Substitutions in a minibinder against a very-long-chain (3R)-3-hydroxyacyl-CoA dehydratase

The target is a very-long-chain (3R)-3-hydroxyacyl-CoA dehydratase from Pentapetalae.

Target sequence: MPAFSKLYLFAYNSLQAFGWAVSLLAILINFFSTHSLDGAYASAGDLICLLQTVSFLEVIHGALGIVPSGVLFPFMQWGGRTHFVLAIVRQIVEVQELPSVFITFVAWSIAEI

Starting binder: MSESVRRRVDRLLLAHEVFDVLFLSLFAIVSERGGGEPDLLAIVFGFFAFFAYIYYEIKRTLREDEEEEENS

Folding the sequences together gives this model.
């Protein structure tokens, strides 16, 4: 793998992991401060939407062949998560406080670090 | 919104994420084992059609709850 691609992927993955670490911290600080699950989107929702949108680059990485992922699987994975957070949770204010949003955001944050 | 509506919408959101994880895991396993040439168009459409259905059901459930509150 060319040195530039290796350096680029390291920088991309580090920035993503840092962003997800910040989102997890924000969610946990709110949870322990308020003793409630319902502030997860308010604490980290905008950051998570940004991180998830930018992660489309991972589809592009597969298309360029700099990672061995292919295109179809990364695209479907990106699409499912983007639909959850951008099409449902960001658009429908009534669901933002639900426990499923909290647990999903925590799980995504841990997985992406 | 009522507690029963809250639980239904919460279950729909959980189903969305569970389906996402399970479907993609199964797809990855089947693809790795060389399961032939499945109808990729149907697989992709089925995957995203489920998500669209979840969105529609959440919106419908919330709309019906609003209408009940207005008419009571």
């Amino acid at each position: 793998m060319p040195a530039f691609s290796k350096l680029y992927l390291f920088a991309y993955n580090s920035l993503q992991a840092f962003g997800w670490a910040v989102s997890l911290l924000a969610i946990l600080i709110n949870f322990f401060s308020t003793h409630s699950l319902d502030g997860a989107y308010a604490s980290a929702g905008d950051l998570i939407c940004l991180l998830q949108t930018v992660s489309f680059l991972e589809v592009i990485h597969g298309a360029l062949g700099i990672v061995p992922s292919g295109v179809l699987f990364p695209f479907m994975q990106w699409g499912g998560r983007t639909h959850f957070v951008l099409a449902i949770v960001r658009q429908i204010v009534e669901v933002q406080e639900l426990p499923s949003v909290f647990i999903t955001f925590v799980a995504w944050s841990i997985a992406e670090i | 919104m009522s507690e029963s509506v809250r639980r239904r919408v919460d279950r729909l959101l959980l189903a969305h994420e569970v389906f996402d994880v399970l479907f993609l895991s199964l797809f990855a396993i089947v693809s790795e084992r060389g399961g032939g040439e499945p109808d990729l168009l149907a697989i992709v459409f089925g995957f995203f059609a489920f998500f669209a259905y979840i969105y529609y059901e959440i919106k419908r459930t919330l709309r019906e709850d609003e209408e009940e509150e207005e008419n009571s």

Every structure here, and every judgement that binding rises, falls or holds, is computed rather than measured.

Q: Should changing alanine 28 to glutamine, in the binder's first helix, weaken binding relative to the template, our best design so far?

A: No, predicted binding is about the same. Ala28 only grazes the target's Phe73. The longer glutamine rests against that ring, but the binder's Phe27 loses contact with it, so the effects may cancel. The starting design remains the template.

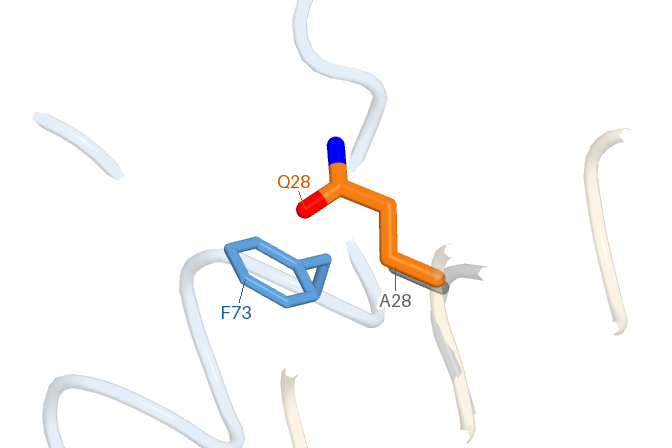
Alanine 28 to glutamine beside the target's Phe73, with the old side chain gray, the new one orange and target residues blue. Here and below, any dashes link polar atoms that lie close in one sampled model; a bond that most other predictions lack is treated as absent in the text.

Q: Changing valine 9 to leucine, also in the first helix, makes a better binder. Agree or disagree?

A: Agree, it is predicted to bind better. Valine touches the target's Val95 and Leu98, while leucine touches only Val95, and the binder's Phe51 and Lys59 each lose an interaction. Leucine suits a greasy patch and generally favors a helix more than valine does, but the contacts do not explain the gain. Leu9 joins the template.

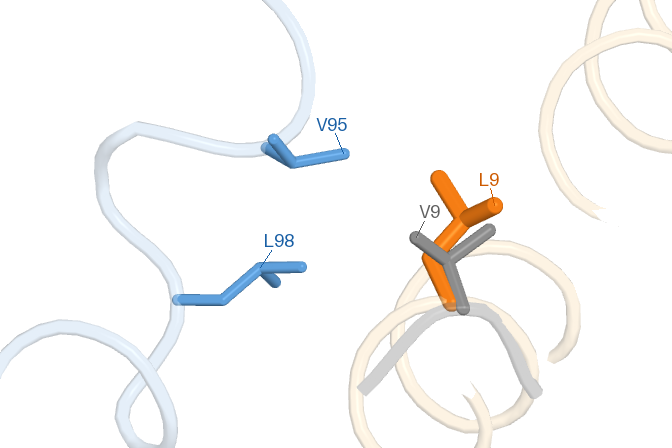
Valine 9 to leucine, with the target's Val95 and Leu98.

Q: Would you expect aspartate 10 to asparagine to destabilise the complex?

A: No, modelled stability stays about level. The binder's Asp10 lies against the target's Leu98 and Pro99 and hydrogen-bonds to Ser100, at the start of a helix. Asparagine gives up Pro99 but keeps the bonds, suggesting that they do not require a negative charge. The template is unchanged.

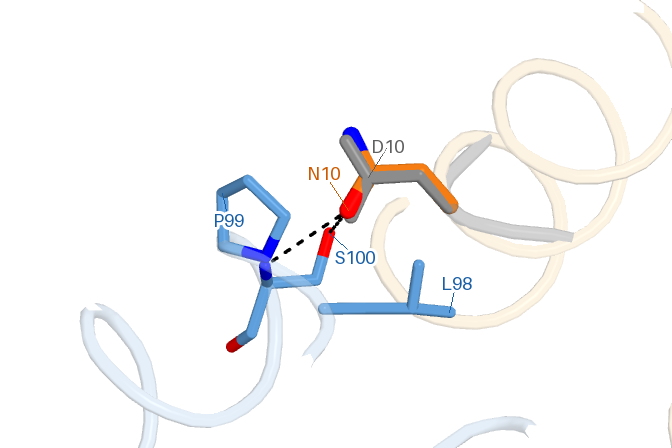
Aspartate 10 to asparagine, with the target's Leu98, Pro99 and Ser100.

Q: What would you anticipate from leucine 13 to phenylalanine together with glutamate 17 to glutamine?

A: A large decline in predicted binding. The binder's Leu13 sits among the target's Phe84, Val95, Leu98 and Ser100, and phenylalanine reaches Ile88 and Val101 as well. Gln17 keeps glutamate's hydrogen bond to the target's Trp108 but no longer packs against the ring. Meanwhile the binder's Leu9 shifts from Val95 to Leu98, and Asp10 loses Pro99 and one bond to Ser100. Perhaps the bulky Phe13 displaces its neighbors, though this round cannot separate the two substitutions. Neither is kept.

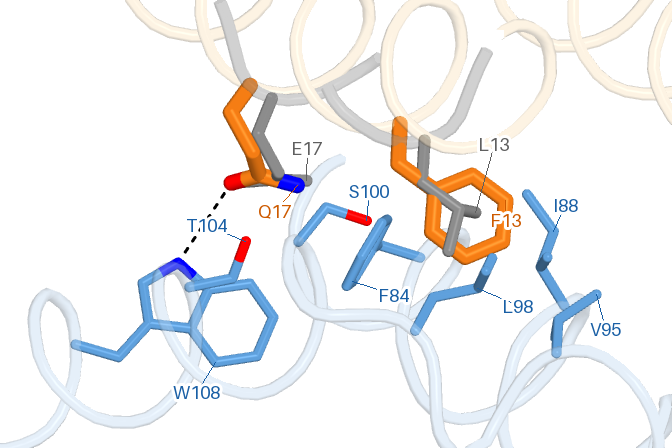
Leucine 13 to phenylalanine and glutamate 17 to glutamine, with target residues including Phe84, Ile88, Val95 and Trp108.

Q: Should the binder with aspartate 10 changed to tyrosine bind worse than the template?

A: Yes, it is predicted to bind worse. Tyrosine leans on the target's Pro99 and Ser100, but loses Leu98 and every hydrogen bond to Ser100. Since asparagine kept those bonds at no apparent cost, the position seems to need a short polar side chain. Asp10 stays.

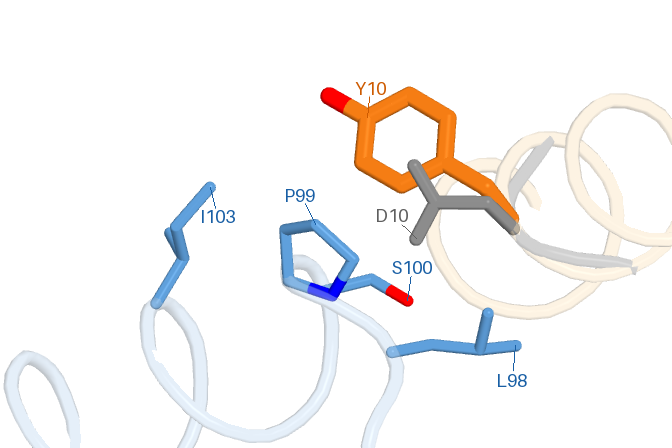
Aspartate 10 to tyrosine, with the target's Leu98, Pro99, Ser100 and Ile103.

Q: With Leu9 in place, alanine 28 to glutamine improves the binder. Agree or disagree?

A: Disagree; the two are about equal in the prediction. In this template alanine already meets the target's Phe73, and glutamine simply does the same. The binder's Glu66 also moves away from the like-charged Glu94 of the target, without evident benefit. We keep Ala28.

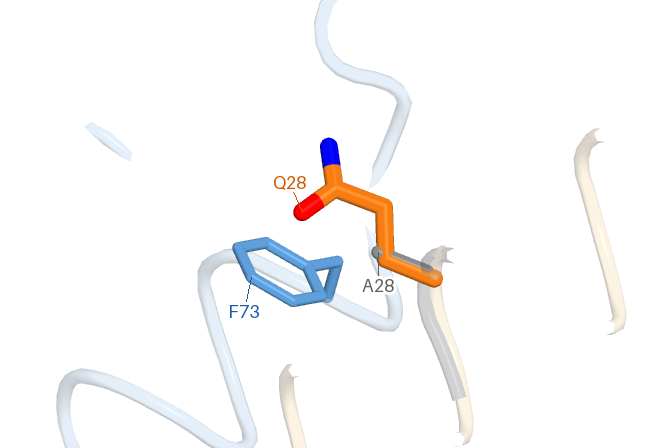
Alanine 28 to glutamine, next to the target's Phe73.

Q: In the binder's second helix, would phenylalanine 51 to leucine destabilise the complex?

A: No, its computed stability hardly moves. Phe51 covers the target's Gly80 and His83. The smaller leucine keeps His83, adding a backbone hydrogen bond to it, while the binder's His16 and Asp20 take over at Gly80. Elsewhere, the binder's Phe27 replaces Phe23 on the target's Met76, and Leu13 and Glu17 each lose a contact. The ring appears dispensable, but the template stands.

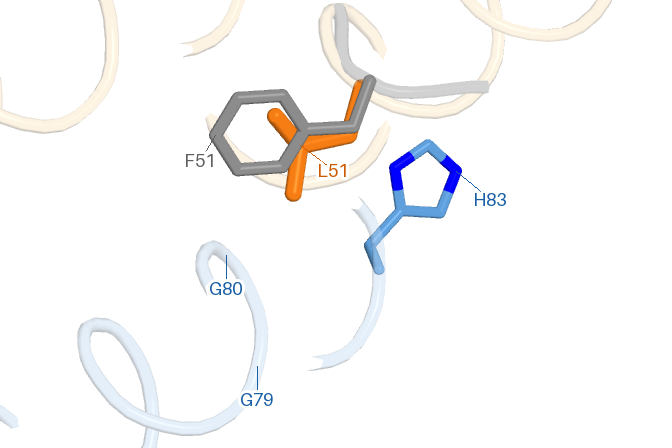
Phenylalanine 51 to leucine, with the target's Gly79, Gly80 and His83.

Q: And what would you anticipate from phenylalanine 51 to isoleucine?

A: A predicted improvement. Isoleucine also keeps the target's His83 and leaves Gly80 to the binder's His16, with the same losses at Leu13 and Glu17. This time the binder's Phe27 and Ile43 both reach the target's Met76, without Phe23 letting go. Smaller size alone cannot be the reason, given leucine's result; isoleucine's branching close to the backbone may let the surrounding helices settle better. Ile51 enters the template.

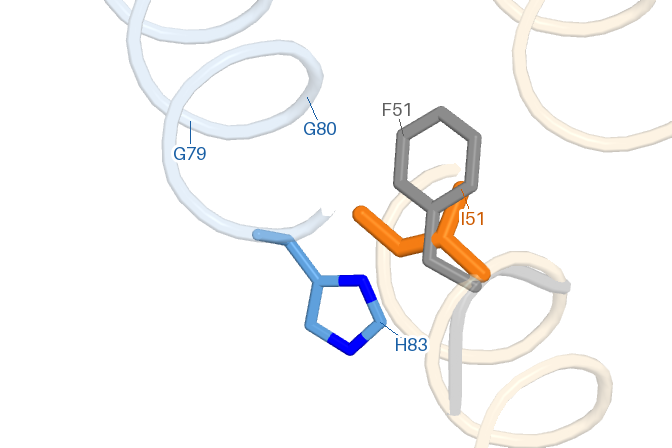
Phenylalanine 51 to isoleucine, with the target's Gly79, Gly80 and His83.

Q: Further along the second helix, should leucine 62 to tyrosine make binding worse?

A: Yes, far worse by prediction. Leu62 rests against the target's Glu94. Tyrosine keeps that contact, adds a hydrogen bond to it and reaches Ile92, and the binder's Arg6 gains a salt bridge to the target's Glu97. The only loss is between the binder's Asp10 and the target's Pro99. These contacts do not account for such a drop, and they show that a busier interface need not be a better one. Leu62 stays.

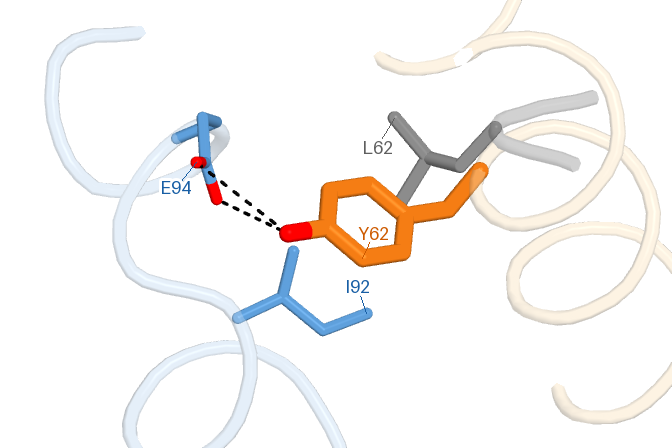
Leucine 62 to tyrosine, with the target's Ile92 and Glu94.

Q: Methionine 1 to arginine, together with glutamate 17 to asparagine, gives a better binder. Agree or disagree?

A: Disagree; it is expected to bind worse. At the binder's tip, Met1 just brushes the target's Glu94, and arginine finds no lasting partner despite its opposite charge. Glu17 touches the target's Thr104 and Trp108 and hydrogen-bonds to the latter. The shorter asparagine touches Phe84 and bonds to Thr104, but loses Trp108 altogether. That lost reach is a plausible cause, although neither substitution is tested alone. Both are dropped.

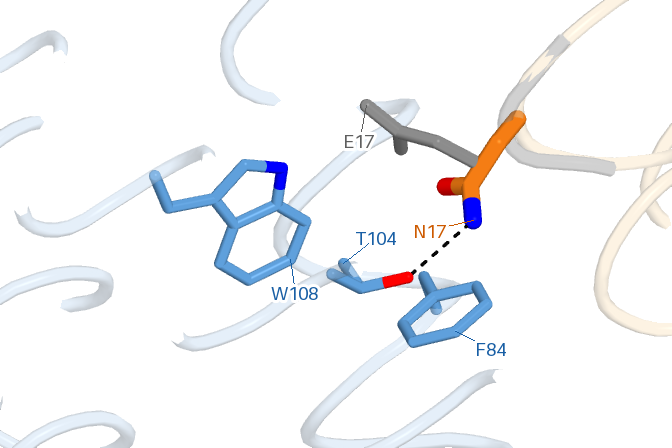
Glutamate 17 to asparagine, with the target's Phe84, Thr104 and Trp108.

Q: Would leucine 40 to valine plus leucine 62 to aspartate destabilise the complex?

A: Yes, the model has it greatly destabilised. Shortening the binder's Leu40 nearly removes its contact with the target's Leu72. Asp62 replaces packing on the target's Glu94 with a nearby negative charge, and the binder's Glu66 comes close too. Repulsion and lost hydrophobic contact could both contribute, and we cannot divide the blame. The template keeps both leucines.

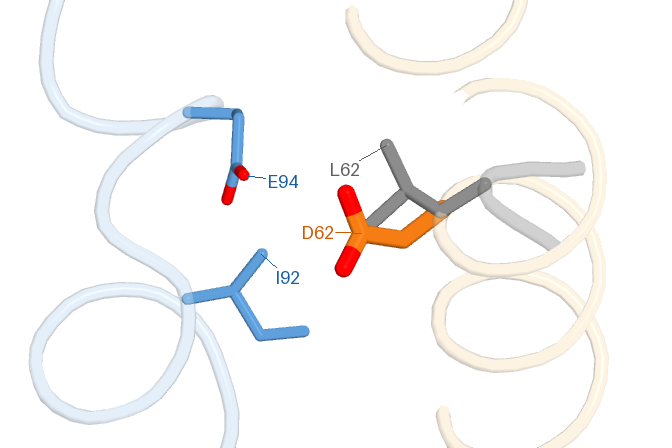
Leucine 62 to aspartate, with the target's Ile92 and Glu94.

Q: What would you anticipate from aspartate 10 to asparagine combined with glutamate 17 to glutamine?

A: An improvement in predicted binding. Asn10 keeps the target's Leu98 and most of the bonding to Ser100, while losing Pro99. Gln17 gives up the hydrogen bond to the target's Trp108 but lies across Phe84, Thr104 and Trp108. Elsewhere, the binder's Asp20 reaches the target's Gly80, and Leu41 replaces Leu40 and Val44 on its Leu72.

Neutral amides may be easier to bury than charges on this largely nonpolar surface. Asn10 alone made little difference in an earlier template, but Gln17 is never tried alone, so the credit belongs to the pair, and both join the template. The result also points to Phe13 as the likelier cause of the earlier decline involving Gln17.

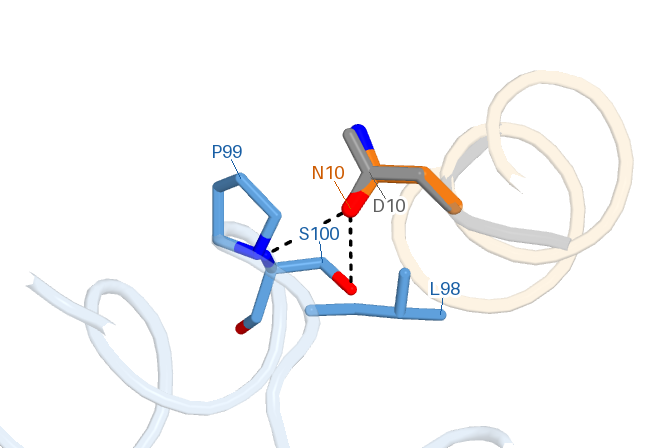
Aspartate 10 to asparagine, with the target's Leu98, Pro99 and Ser100.

Q: Should valine 44 to methionine, in the binder's second helix, weaken binding?

A: No, computed binding is much the same. Valine touches the target's Met76, and the longer, flexible methionine adds Leu72 and Phe75. The chemistry suits this oily patch, yet the wider contact brings no clear gain, so Val44 stays.

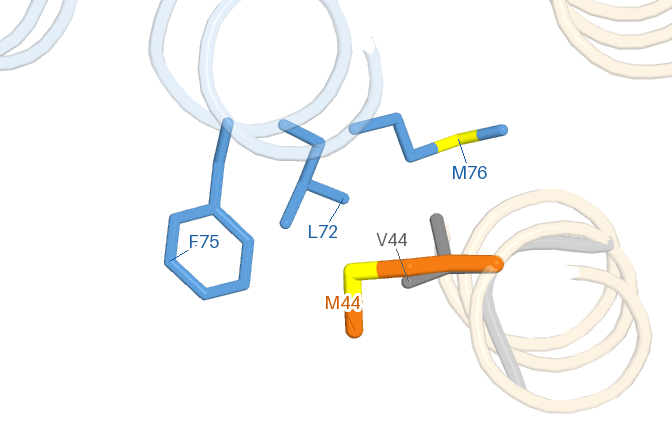
Valine 44 to methionine, with the target's Leu72, Phe75 and Met76.

Q: Tyrosine 55 to leucine makes the binder better. Agree or disagree?

A: Disagree; they are predicted to be about equal. Tyr55 now only skims the target's His83, Ala87, Ile88 and Ile92, whereas leucine settles against Ile88. One firm hydrophobic contact may be worth about as much as several glancing ones. Tyr55 is retained.

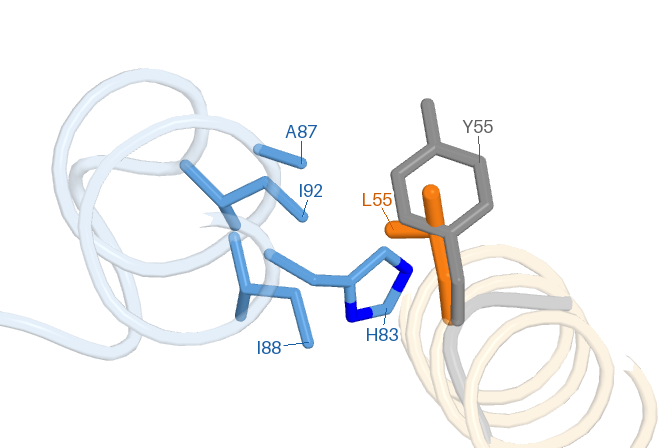
Tyrosine 55 to leucine, with the target's His83, Ala87, Ile88 and Ile92.

Q: Would arginine 7 to glutamate, in the binder's first helix, destabilise the complex?

A: No, stability is expected to hold. Neither side chain makes a persistent contact with the target, which probably explains why reversing the charge matters so little. The template is unchanged.

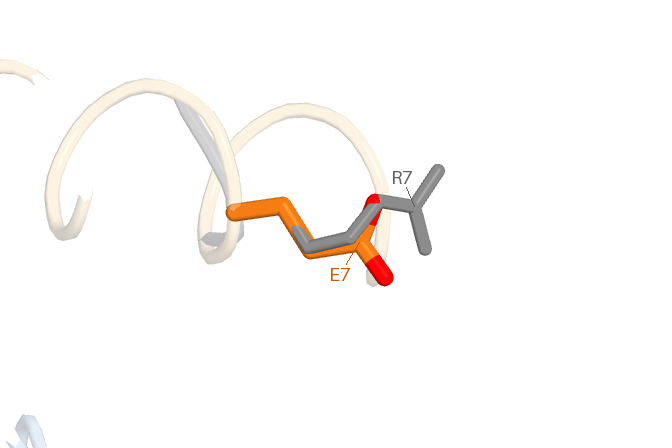
Arginine 7 to glutamate, with no target residue near enough to be drawn.

Q: What would you anticipate from leucine 24 to glutamate together with valine 44 to methionine?

A: Essentially no change in predicted binding. The binder's Leu24 touches the target's Phe73, Met76 and Gln77; glutamate loses Met76 but gains a hydrogen bond to Gln77. Met44 again spans the target's Leu72, Phe75 and Met76, while the binder's Phe48 slips off Met76. Gains and losses seem to balance, and neither substitution is adopted.

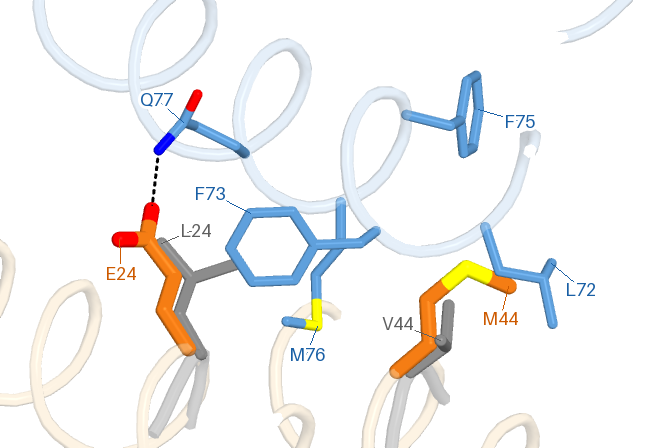
Leucine 24 to glutamate and valine 44 to methionine, with the target's Leu72, Phe73, Phe75, Met76 and Gln77.

Q: Should alanine 28 to glutamine plus tyrosine 55 to leucine bind worse than the template?

A: No, the prediction is about the same. Gln28, like alanine here, scarcely reaches the target's Phe73, and Leu55 again trades tyrosine's light contacts for packing on its Ile88. Each made little difference alone, and so it is together. The template stands.

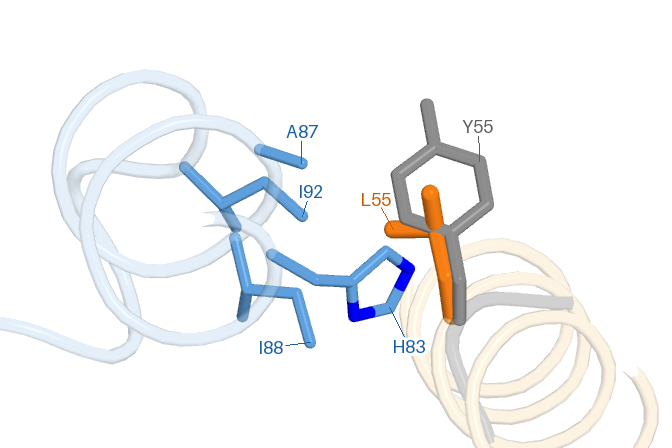
Tyrosine 55 to leucine, shown with the target's His83, Ala87, Ile88 and Ile92.

Q: On its own, leucine 24 to glutamate makes a better binder. Agree or disagree?

A: Disagree; modelled binding is about equal. Glutamate again keeps the target's Phe73 and Gln77, loses Met76 and hydrogen-bonds to Gln77. Having a polar partner may be what makes a charge tolerable here. Leu24 stays.

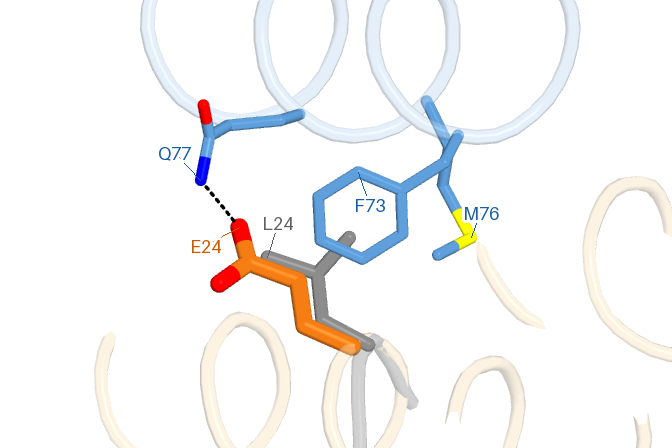
Leucine 24 to glutamate, with the target's Phe73, Met76 and Gln77.

The best design overall carries four substitutions: valine 9 to leucine, aspartate 10 to asparagine, glutamate 17 to glutamine and phenylalanine 51 to isoleucine. It is predicted to bind far better than the starting design, and its interface is modelled with confidence.

Final binder: MSESVRRRLNRLLLAHQVFDVLFLSLFAIVSERGGGEPDLLAIVFGFFAFIAYIYYEIKRTLREDEEEEENS

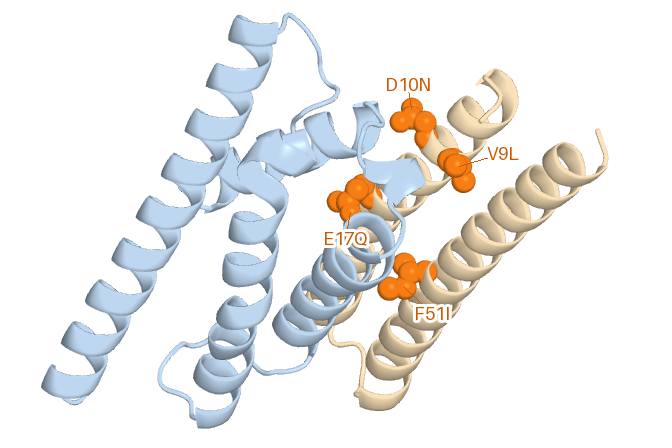
The whole final complex, with the target pale blue, the binder pale orange and the side chains that differ from the start as orange spheres.

What, then, does this target want? The predictions favor a mainly hydrophobic two-helix face with a few well-placed polar groups. On the binder's first helix, they favor leucines at 9 and 13 against the target's Val95 and Phe84, a short polar residue at 10 to bond with Ser100, and a side chain at 17 long enough to reach Trp108. The neutral pair Asn10 and Gln17 fares best. The binder's His16, never varied, hydrogen-bonds to the target's His83.

On the second helix, the predictions favor isoleucine at 51 against the target's His83 and leucine at 62 against its Glu94. The binder's Leu24, Phe27, Leu41, Ile43, Val44, Phe47 and Phe48 cover the target's oily stretch from Leu72 to Gly80. Binder positions 7, 24, 28, 44 and 55 accept the substitutions tried, with no clear gain.

The predictions argue against tyrosine at binder positions 10 and 62. Less certainly, since each came with another substitution, they also disfavor phenylalanine at 13, a shorter side chain at 17, and an acid at 62 facing the target's Glu94.